# Fitting an antibody to an Alteromonas PqqD family chaperone

This site posed a mixed chemical problem: nonpolar helical surfaces lay beside exposed strand backbone and several acidic side chains. A binder had to cover the first while giving the polar groups suitable partners.

The target was a lasso peptide biosynthesis PqqD family chaperone from an unclassified Alteromonas: MQAPIGKTSLITKNQDIVDASIDGETVMMSLENGEYYGLDPIASMIWDSLHTPLTVDGLIDTLMSEYEVSPETCLKDVLAFLESLRQHNLISVEA

The starting binder was an antibody Fv: VH: QVQLQQSGAELARPGASVKLSCKATGYTSNFYSIQWVKQRPGQGMEWIGAISTLFGTARYTQKFKGKATLTADKSSSTAFMQLRSLASEDSAVYYCARFDLLFLRGLDFYWGQGTTLTVSS VL: QAVVTQESALTTSPGETVTLTCRSSTGAITEFQFLNWVQEKPDHLFTGLIGGTKFRSPGVPARFSGSLIGDKAALTITGAQTEDEAIYFCALSINGGWVFGGGTKLTVL

Computed backbone of the complex, before any changes:
């Protein structure tokens, strides 16, 4: 059982992901499981922000500078989205 | 199974506003957007815009900025499109379609049944 | 202003293989492209057939397949059936929005 993702968790893109961004949207392929994933513009910005490892708080700061969203909504949605990325083996999480 | 249920037909007067709904059921994903598409007879398909479950943000094609407002209620899994300042050219069938934000293999669009809007004086 | 181009009409016969194409004015369509093939049947019945360039949506018959041919996306119906008579749209995501082709009317005689 994996620990919950929290504000201070460090998020890193996993290796073996081939991706391309076109017009602010991203298509990714995991070499590990051979699956394809697609990200709309907001999800793409989350993914692009992880070009270097970031804490969840760091990611929130970045997203709130770009979008009009309450801190509560941003945190809730980002945590849930990152959990989905982790379940698909697209990111690694260090507590 | 994902299903989209749209609100019933609307009859409106010029200058009025209408709010159309699109309720999604059968979800297994928390991350999708609802696309809105306009179809008039003989005029093909026009993408109006989309609203994402991520942050509840909407985006629009330039033609529909100021005409359409997209909102969503995540607790009821319902998306809404309000069309304002109605005119005869707004008479059309309006579709919602679901697009998964993080999809696997071929699950791009699930279409609603459409809502017919008639604007008459 | 991006334009998505499709054949306006094609005619085939039951049992035949037919291929519909989709071209973007913005450049070659690649496997890293958001693209969807959509079937419109009478009474405004819309069904997503292919997501991305090649991934058949659940419940779509195996005779429908998506591929890339040169710079274009293609929808192939292998062994067309009379119920496949429909209008087929190609939709492509460009600049964060969807652009629809004009649709291909497929007649099966």
């Amino acid at each position: 059982m994996q620990a919950p993702i929290g504000k201070t968790s460090l998020i890193t893109k996993n290796q073996d992901i081939v991706d391309a961004s076109i017009d602010g949207e991203t298509v990714m392929m995991s070499l590990e499981n051979g699956e394809y994933y697609g990200l709309d513009p907001i999800a793409s910005m989350i993914w692009d922000s992880l070009h270097t490892p970031l804490t969840v708080d760091g990611l929130i700061d970045t997203l709130m500078s770009e979008y009009e969203v309450s801190p509560e909504t941003c945190l809730k949605d980002v945590l849930a989205f990152l959990e989905s990325l982790r379940q698909h083996n697209l990111i690694s999480v260090e507590a | 199974q994902v299903q989209l249920q749209q609100s019933g037909a609307e009859l409106a007067r010029p200058g009025a506003s209408v709010k159309l709904s699109c309720k999604a059921t059968g979800y297994t994903s928390n991350f999708y957007s609802i696309q809105w598409v306009k179809q008039r007879p003989g005029q093909g398909m026009e993408w109006i815009g989309a609203i994402s479950t991520l942050f509840g943000t909407a985006r629009y094609t330039q033609k529909f900025k100021g005409k359409a407002t997209l909102t969503a209620d995540k607790s009821s899994s319902t998306a809404f499109m309000q069309l304002r300042s109605l005119a005869s050219e707004d008479s059309a069938v309006y579709y919602c379609a679901r697009f998964d934000l993080l999809f696997l293999r071929g699950l791009d669009f699930y279409w609603g049944q459409g809502t017919t809007l008639t604007v008459s004086s | 202003q991006a334009v998505v181009t499709q054949e306006s009409a094609l005619t085939t016969s039951p049992g035949e293989t037919v291929t519909l194409t989709c071209r973007s004015s913005t450049g070659a369509i690649t496997e890293f492209q958001f693209l969807n093939w959509v079937q419109e049947k009478p009474d405004h019945l819309f069904t997503g057939l292919i997501g991305g360039t090649k991934f058949r949506s659940p419940g779509v018959p195996a005779r429908f397949s998506g591929s890339l041919i040169g710079d274009k996306a293609a929808l192939t119906i292998t062994g067309a059936q009379t119920e496949d008579e429909a209008i087929y749209f190609c939709a492509l995501s460009i600049n964060g929005g969807w652009v629809f082709g004009g649709g291909t009317k497929l007649t099966v005689l």

All structures and changes in binding came from computation, not experiment. H: and L: mark the antibody's heavy and light chains, each numbered sequentially; unprefixed residues are the target's. Each variant was built on the current lead and discarded unless it replaced that lead.

## 1. H:Phe31 and H:Leu101

With leucine in place of H:Phe31 and valine in place of H:Leu101, the mutant was expected to bind more avidly than the starting design, and became the current lead. In CDR-H1, H:Leu31 kept Ala80 and Phe81 but lost Ser84. In CDR-H3, H:Leu101 had touched only Asp40; valine added Ala43, Phe81 and a backbone hydrogen bond to Asp40. H:Phe103 also bonded to the Gly38 backbone. The loop perhaps settled closer, though neither mutation could be credited alone.

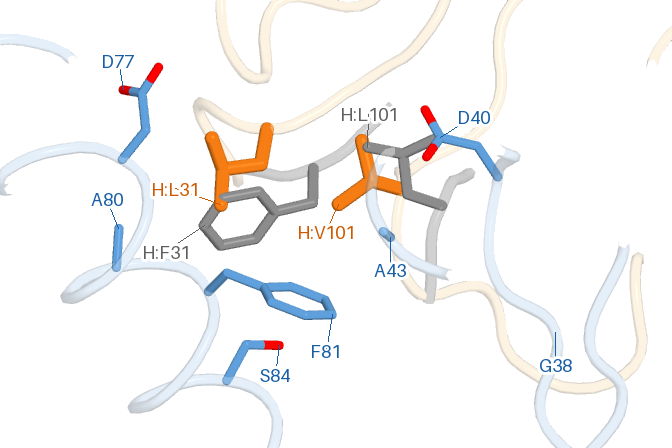
Leucine at H:31 and valine at H:101 near Asp40, Ala80 and Phe81, with old side chains gray, new ones orange and target residues blue. In every panel, a dashed line is a polar contact in that particular model; some don't hold up in repeat predictions, and the text doesn't count them.

## 2. H:Phe55

If leucine stood in place of H:Phe55, binding was predicted to be better, and this variant became the lead. The CDR-H2 residue gave up Val69 and Val78 but kept Ile42, Leu63, Tyr67, Cys74 and Asp77, while H:Thr57 gained Tyr67. A smaller, flexible side chain may have suited this largely nonpolar pocket better than a rigid ring.

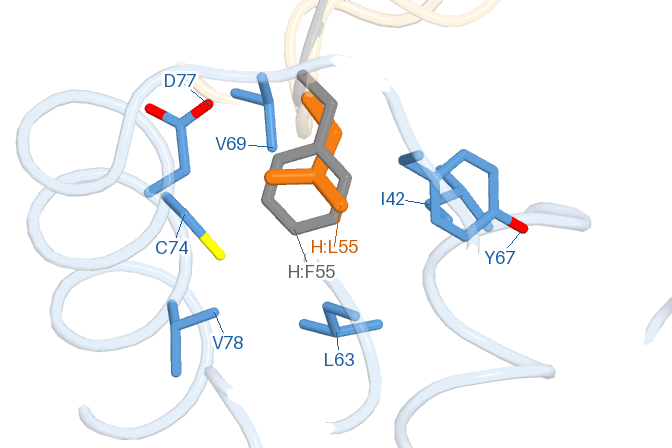
Leucine at H:55 among Ile42, Leu63, Tyr67 and Cys74.

## 3. H:Leu55 and L:Ser93

The variant with tryptophan in place of H:Leu55 and tyrosine in place of L:Ser93 was computed to bind far worse. Leucine had occupied the pocket, and the CDR-L3 serine had hydrogen-bonded to Glu25. No reliable binding geometry emerged, so crowding by either ring remained a guess.

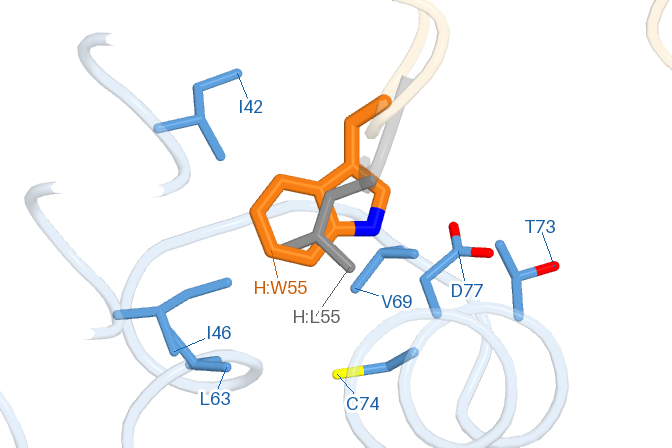
Tryptophan at H:55 with Ile42, Ile46, Leu63 and Cys74.

## 4. H:Ser52 and H:Leu104

Carrying alanine in place of H:Ser52 and asparagine in place of H:Leu104, the binder was predicted to be severely impaired. Alanine lacked the CDR-H2 hydroxyl that had bonded to Asp40. In CDR-H3, asparagine traded packing on Tyr37 for a hydrogen bond to Glu35. Either loss could have outweighed that new bond.

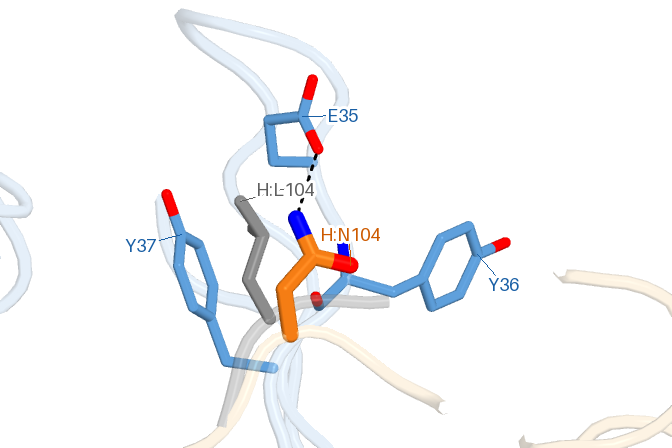
Asparagine at H:104 beside Glu35, Tyr36 and Tyr37.

## 5. H:Ser52 and H:Arg105

For histidine in place of H:Ser52 and tryptophan in place of H:Arg105, predicted binding moved sharply downward. The serine had bonded to Asp40, and the CDR-H3 arginine to the Tyr36 backbone. The variant could not be placed with confidence, leaving the cause unresolved.

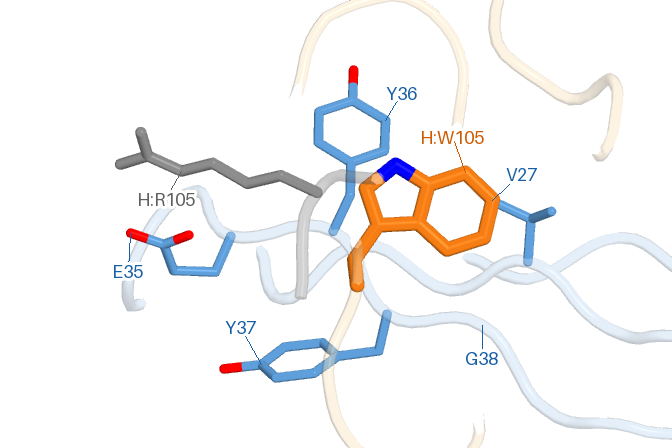
Tryptophan at H:105 near Glu35, Tyr36 and Tyr37.

## 6. H:Leu104 and L:Phe55

Serine in place of H:Leu104, with tyrosine in place of L:Phe55, tightened the modelled hold, and both mutations entered the lead. Serine lay against Tyr37 as leucine had, while neither CDR-L2 ring touched the target consistently. Elsewhere, L:Thr26 gained a hydrogen bond to Asp23, L:Gln33 met Ile22, and L:Ser93 packed against Glu25. The benefit may therefore have been indirect.

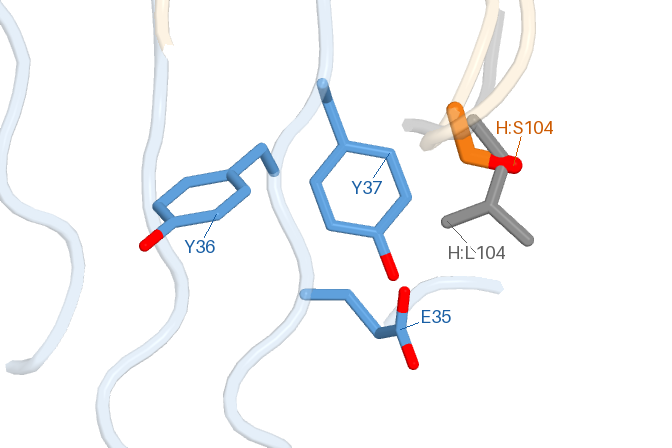
Serine at H:104 beside Glu35, Tyr36 and Tyr37.

## 7. H:Val101 and L:Thr26

The mutant with asparagine in place of H:Val101 and tyrosine in place of L:Thr26 was expected to bind less avidly than the current lead. Asparagine lost valine's Phe81 contact and backbone bond to Asp40. In CDR-L1, tyrosine merely grazed Asp23, where threonine had formed a hydrogen bond. Both losses plausibly contributed.

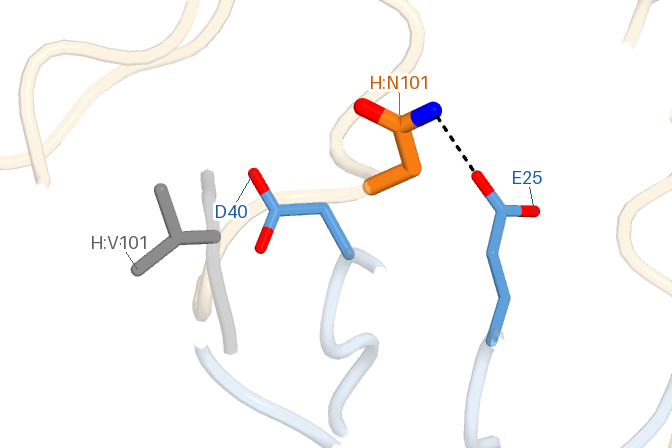
Asparagine at H:101 with Glu25 and Asp40, the old binder laid onto the new pose.

## 8. H:Thr57 and L:Ile94

If leucine stood in place of H:Thr57 and lysine in place of L:Ile94, binding was expected to be comparable, so the lead stayed. The CDR-H2 leucine kept threonine's partners, Ile42 and Tyr67. In CDR-L3, lysine retained isoleucine's packing on Asp23, adding a salt bridge there and a backbone hydrogen bond to Glu25. L:Thr26 lost its Asp23 bond, possibly offsetting these gains.

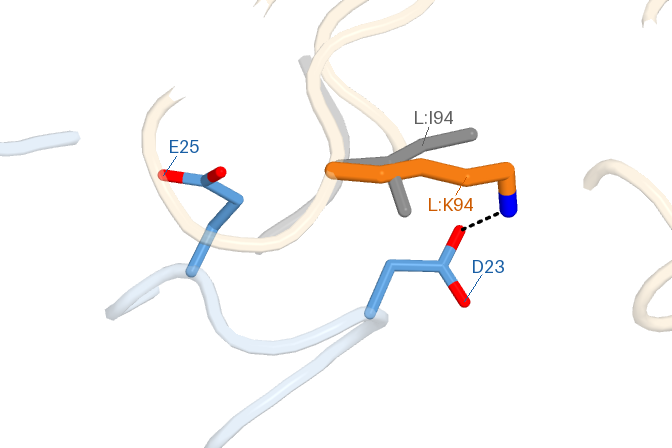
Lysine at L:94 near Asp23 and Glu25.

## 9. H:Arg105 and L:Thr26

The variant with glycine in place of H:Arg105 and isoleucine in place of L:Thr26 was predicted to bind worse. Glycine preserved the backbone bond to Tyr36 but not the salt bridge to Glu35, and isoleucine had no hydroxyl for Asp23. Depriving two acidic groups of partners was a plausible cause.

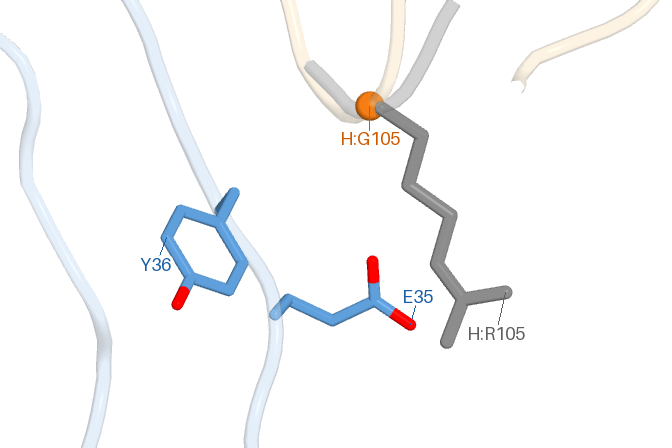
Glycine at H:105 beside Glu35 and Tyr36.

## 10. H:Val101

Carrying threonine in place of H:Val101, the binder was greatly impaired in predicted binding. Threonine kept the Asp40 contacts but lost Phe81, and light-chain contacts with Ile22, Asp23 and Glu25 lapsed. Threonine resembles valine in shape, with a hydroxyl replacing one methyl, so this single mutation suggested a need for nonpolar surface here.

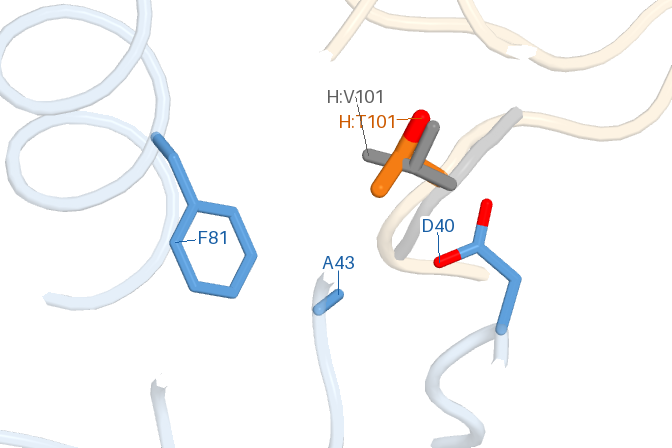
Threonine at H:101 near Asp40, Ala43 and Phe81.

## 11. H:Leu31 and H:Leu55

Restoring phenylalanine in place of both H:Leu31 and H:Leu55 sent predicted binding steeply downward. H:Phe31 touched the same residues as leucine, and H:Phe55 regained Val69 and Val78. However, H:Leu102 lost His88 and H:Phe103 lost Leu39, hinting that the rings disturbed CDR-H3's fit. As in variant 2, broader pocket contact brought no advantage.

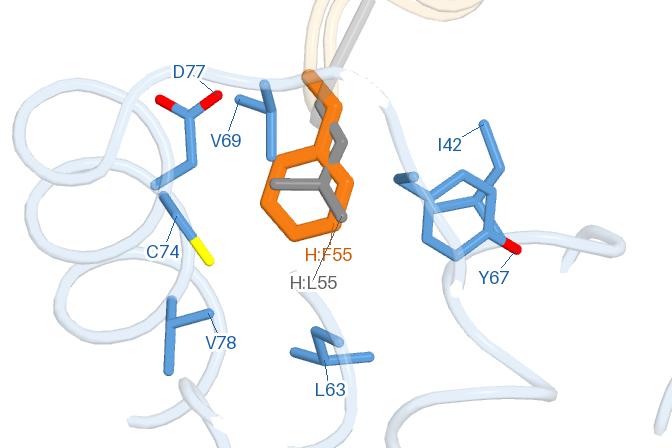
Phenylalanine at H:55 among Ile42, Leu63, Val69 and Val78.

## 12. H:Phe103 and H:Arg105

Aspartate in place of H:Phe103, with histidine in place of H:Arg105, made the modelled hold much looser. The antibody adopted a different pose, losing these residues' backbone bonds to Gly38 and Tyr36, the packing on Leu39 and the Glu35 salt bridge. An added negative charge may have been unwelcome at this acidic site.

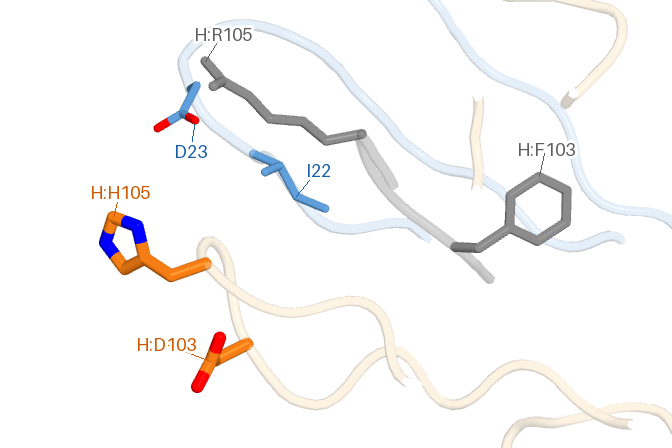
Aspartate at H:103 and histidine at H:105 with Ile22 and Asp23, the old binder laid onto the new pose.

## 13. H:Leu55 and L:Phe34

With valine in place of H:Leu55 and aspartate in place of L:Phe34, the mutant was expected to bind less avidly. Valine touched Val69 but no longer reached Leu63 or Cys74. The CDR-L1 ring had covered Glu25, Val27 and Gly38, whereas aspartate put a like charge near Glu25. Underfilling and repulsion were both possible explanations.

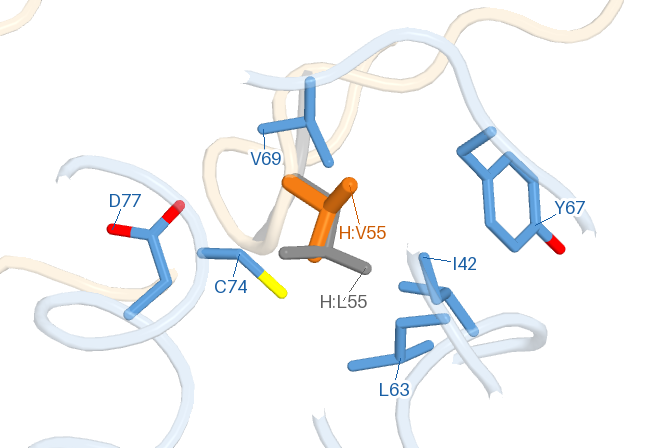
Valine at H:55 with Ile42, Leu63, Tyr67 and Val69.

## 14. L:Ser93 and L:Asn95

If arginine stood in place of both L:Ser93 and L:Asn95, binding was predicted to be poorer. The arginines formed salt bridges with Glu25 and Asp23, respectively, but the original hydrogen bonds to those residues disappeared, as did L:Phe34's contact with Glu25. Charge pairing apparently could not replace the close fit of short polar residues in CDR-L3.

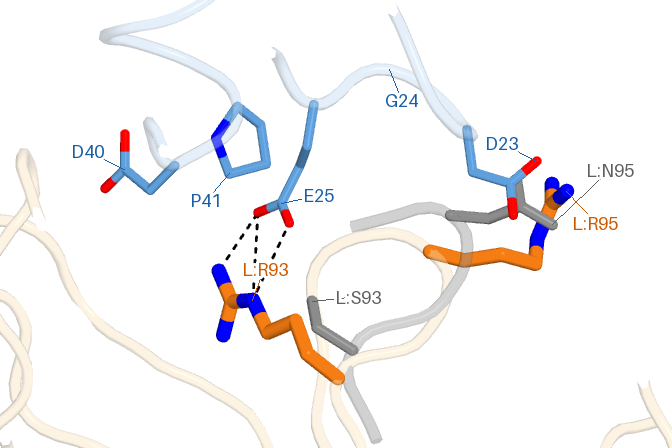
Arginines at L:93 and L:95 near Asp23 and Glu25.

## 15. H:Ser33 and H:Ser104

The variant with alanine in place of H:Ser33 and glycine in place of H:Ser104 was expected to bind much worse, and its pose was uncertain. The CDR-H1 serine had only brushed Asp40, while H:Ser104 had rested on Tyr37. These modest contacts did not explain so large a drop.

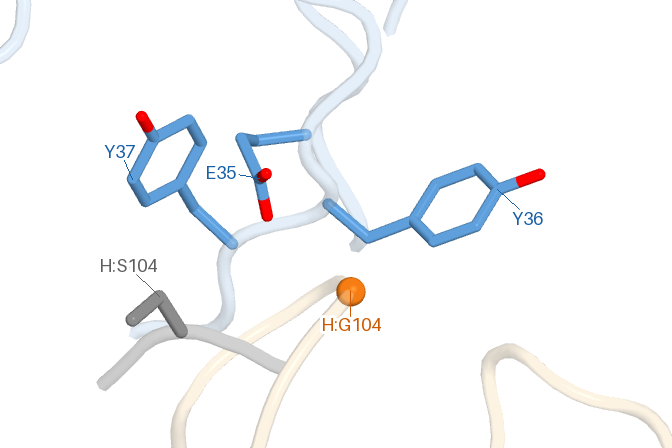
Glycine at H:104 near Glu35, Tyr36 and Tyr37, the variant laid onto the earlier design's pose.

## 16. H:Leu31 and H:Val101

Carrying phenylalanine in place of H:Leu31 and alanine in place of H:Val101, the binder was predicted to be heavily impaired. Phenylalanine kept Ala80 and Phe81. Alanine bonded to the backbone of Leu39 as well as Asp40, but lost valine's packing on Asp40 and Phe81. It was perhaps too small, although the ring could have shared responsibility.

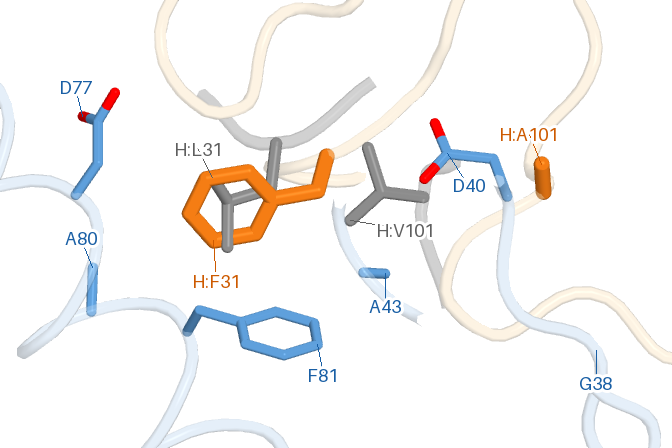
Alanine at H:101 and phenylalanine at H:31 near Asp40, Ala80 and Phe81.

## What the predictions favored

Variant 6 was the best overall, combining H:Leu31, H:Leu55, H:Val101, H:Ser104 and L:Tyr55. It had a confidently modelled interface and was predicted to bind far better than the starting design.

Its sequence was: VH: QVQLQQSGAELARPGASVKLSCKATGYTSNLYSIQWVKQRPGQGMEWIGAISTLLGTARYTQKFKGKATLTADKSSSTAFMQLRSLASEDSAVYYCARFDVLFSRGLDFYWGQGTTLTVSS VL: QAVVTQESALTTSPGETVTLTCRSSTGAITEFQFLNWVQEKPDHLFTGLIGGTKYRSPGVPARFSGSLIGDKAALTITGAQTEDEAIYFCALSINGGWVFGGGTKLTVL

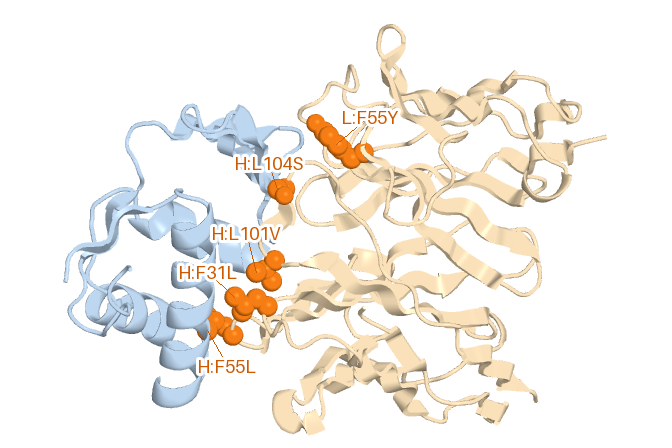
The final complex, with the target pale blue, the binder pale orange and side chains that differ from the start as orange spheres.

Against the helices, the predictions favored moderately sized aliphatic side chains: leucine at H:55 in the pocket, valine at H:101 against Phe81 and, less certainly, leucine at H:31. H:Leu54 and H:Leu102, never varied, supplied further packing. Along the strands, the favored design used backbone bonds from H:Phe103 and H:Arg105, a small serine at H:104 and the ring of L:Phe34.

The acidic groups were best served by hydroxyls at H:52, L:26 and L:93, asparagine at L:95 and arginine at H:105, though this evidence came from paired mutations. The predictions argued against aromatic bulk at H:55, polarity at H:101, new negative charges, and salt bridges gained at the expense of existing hydrogen bonds.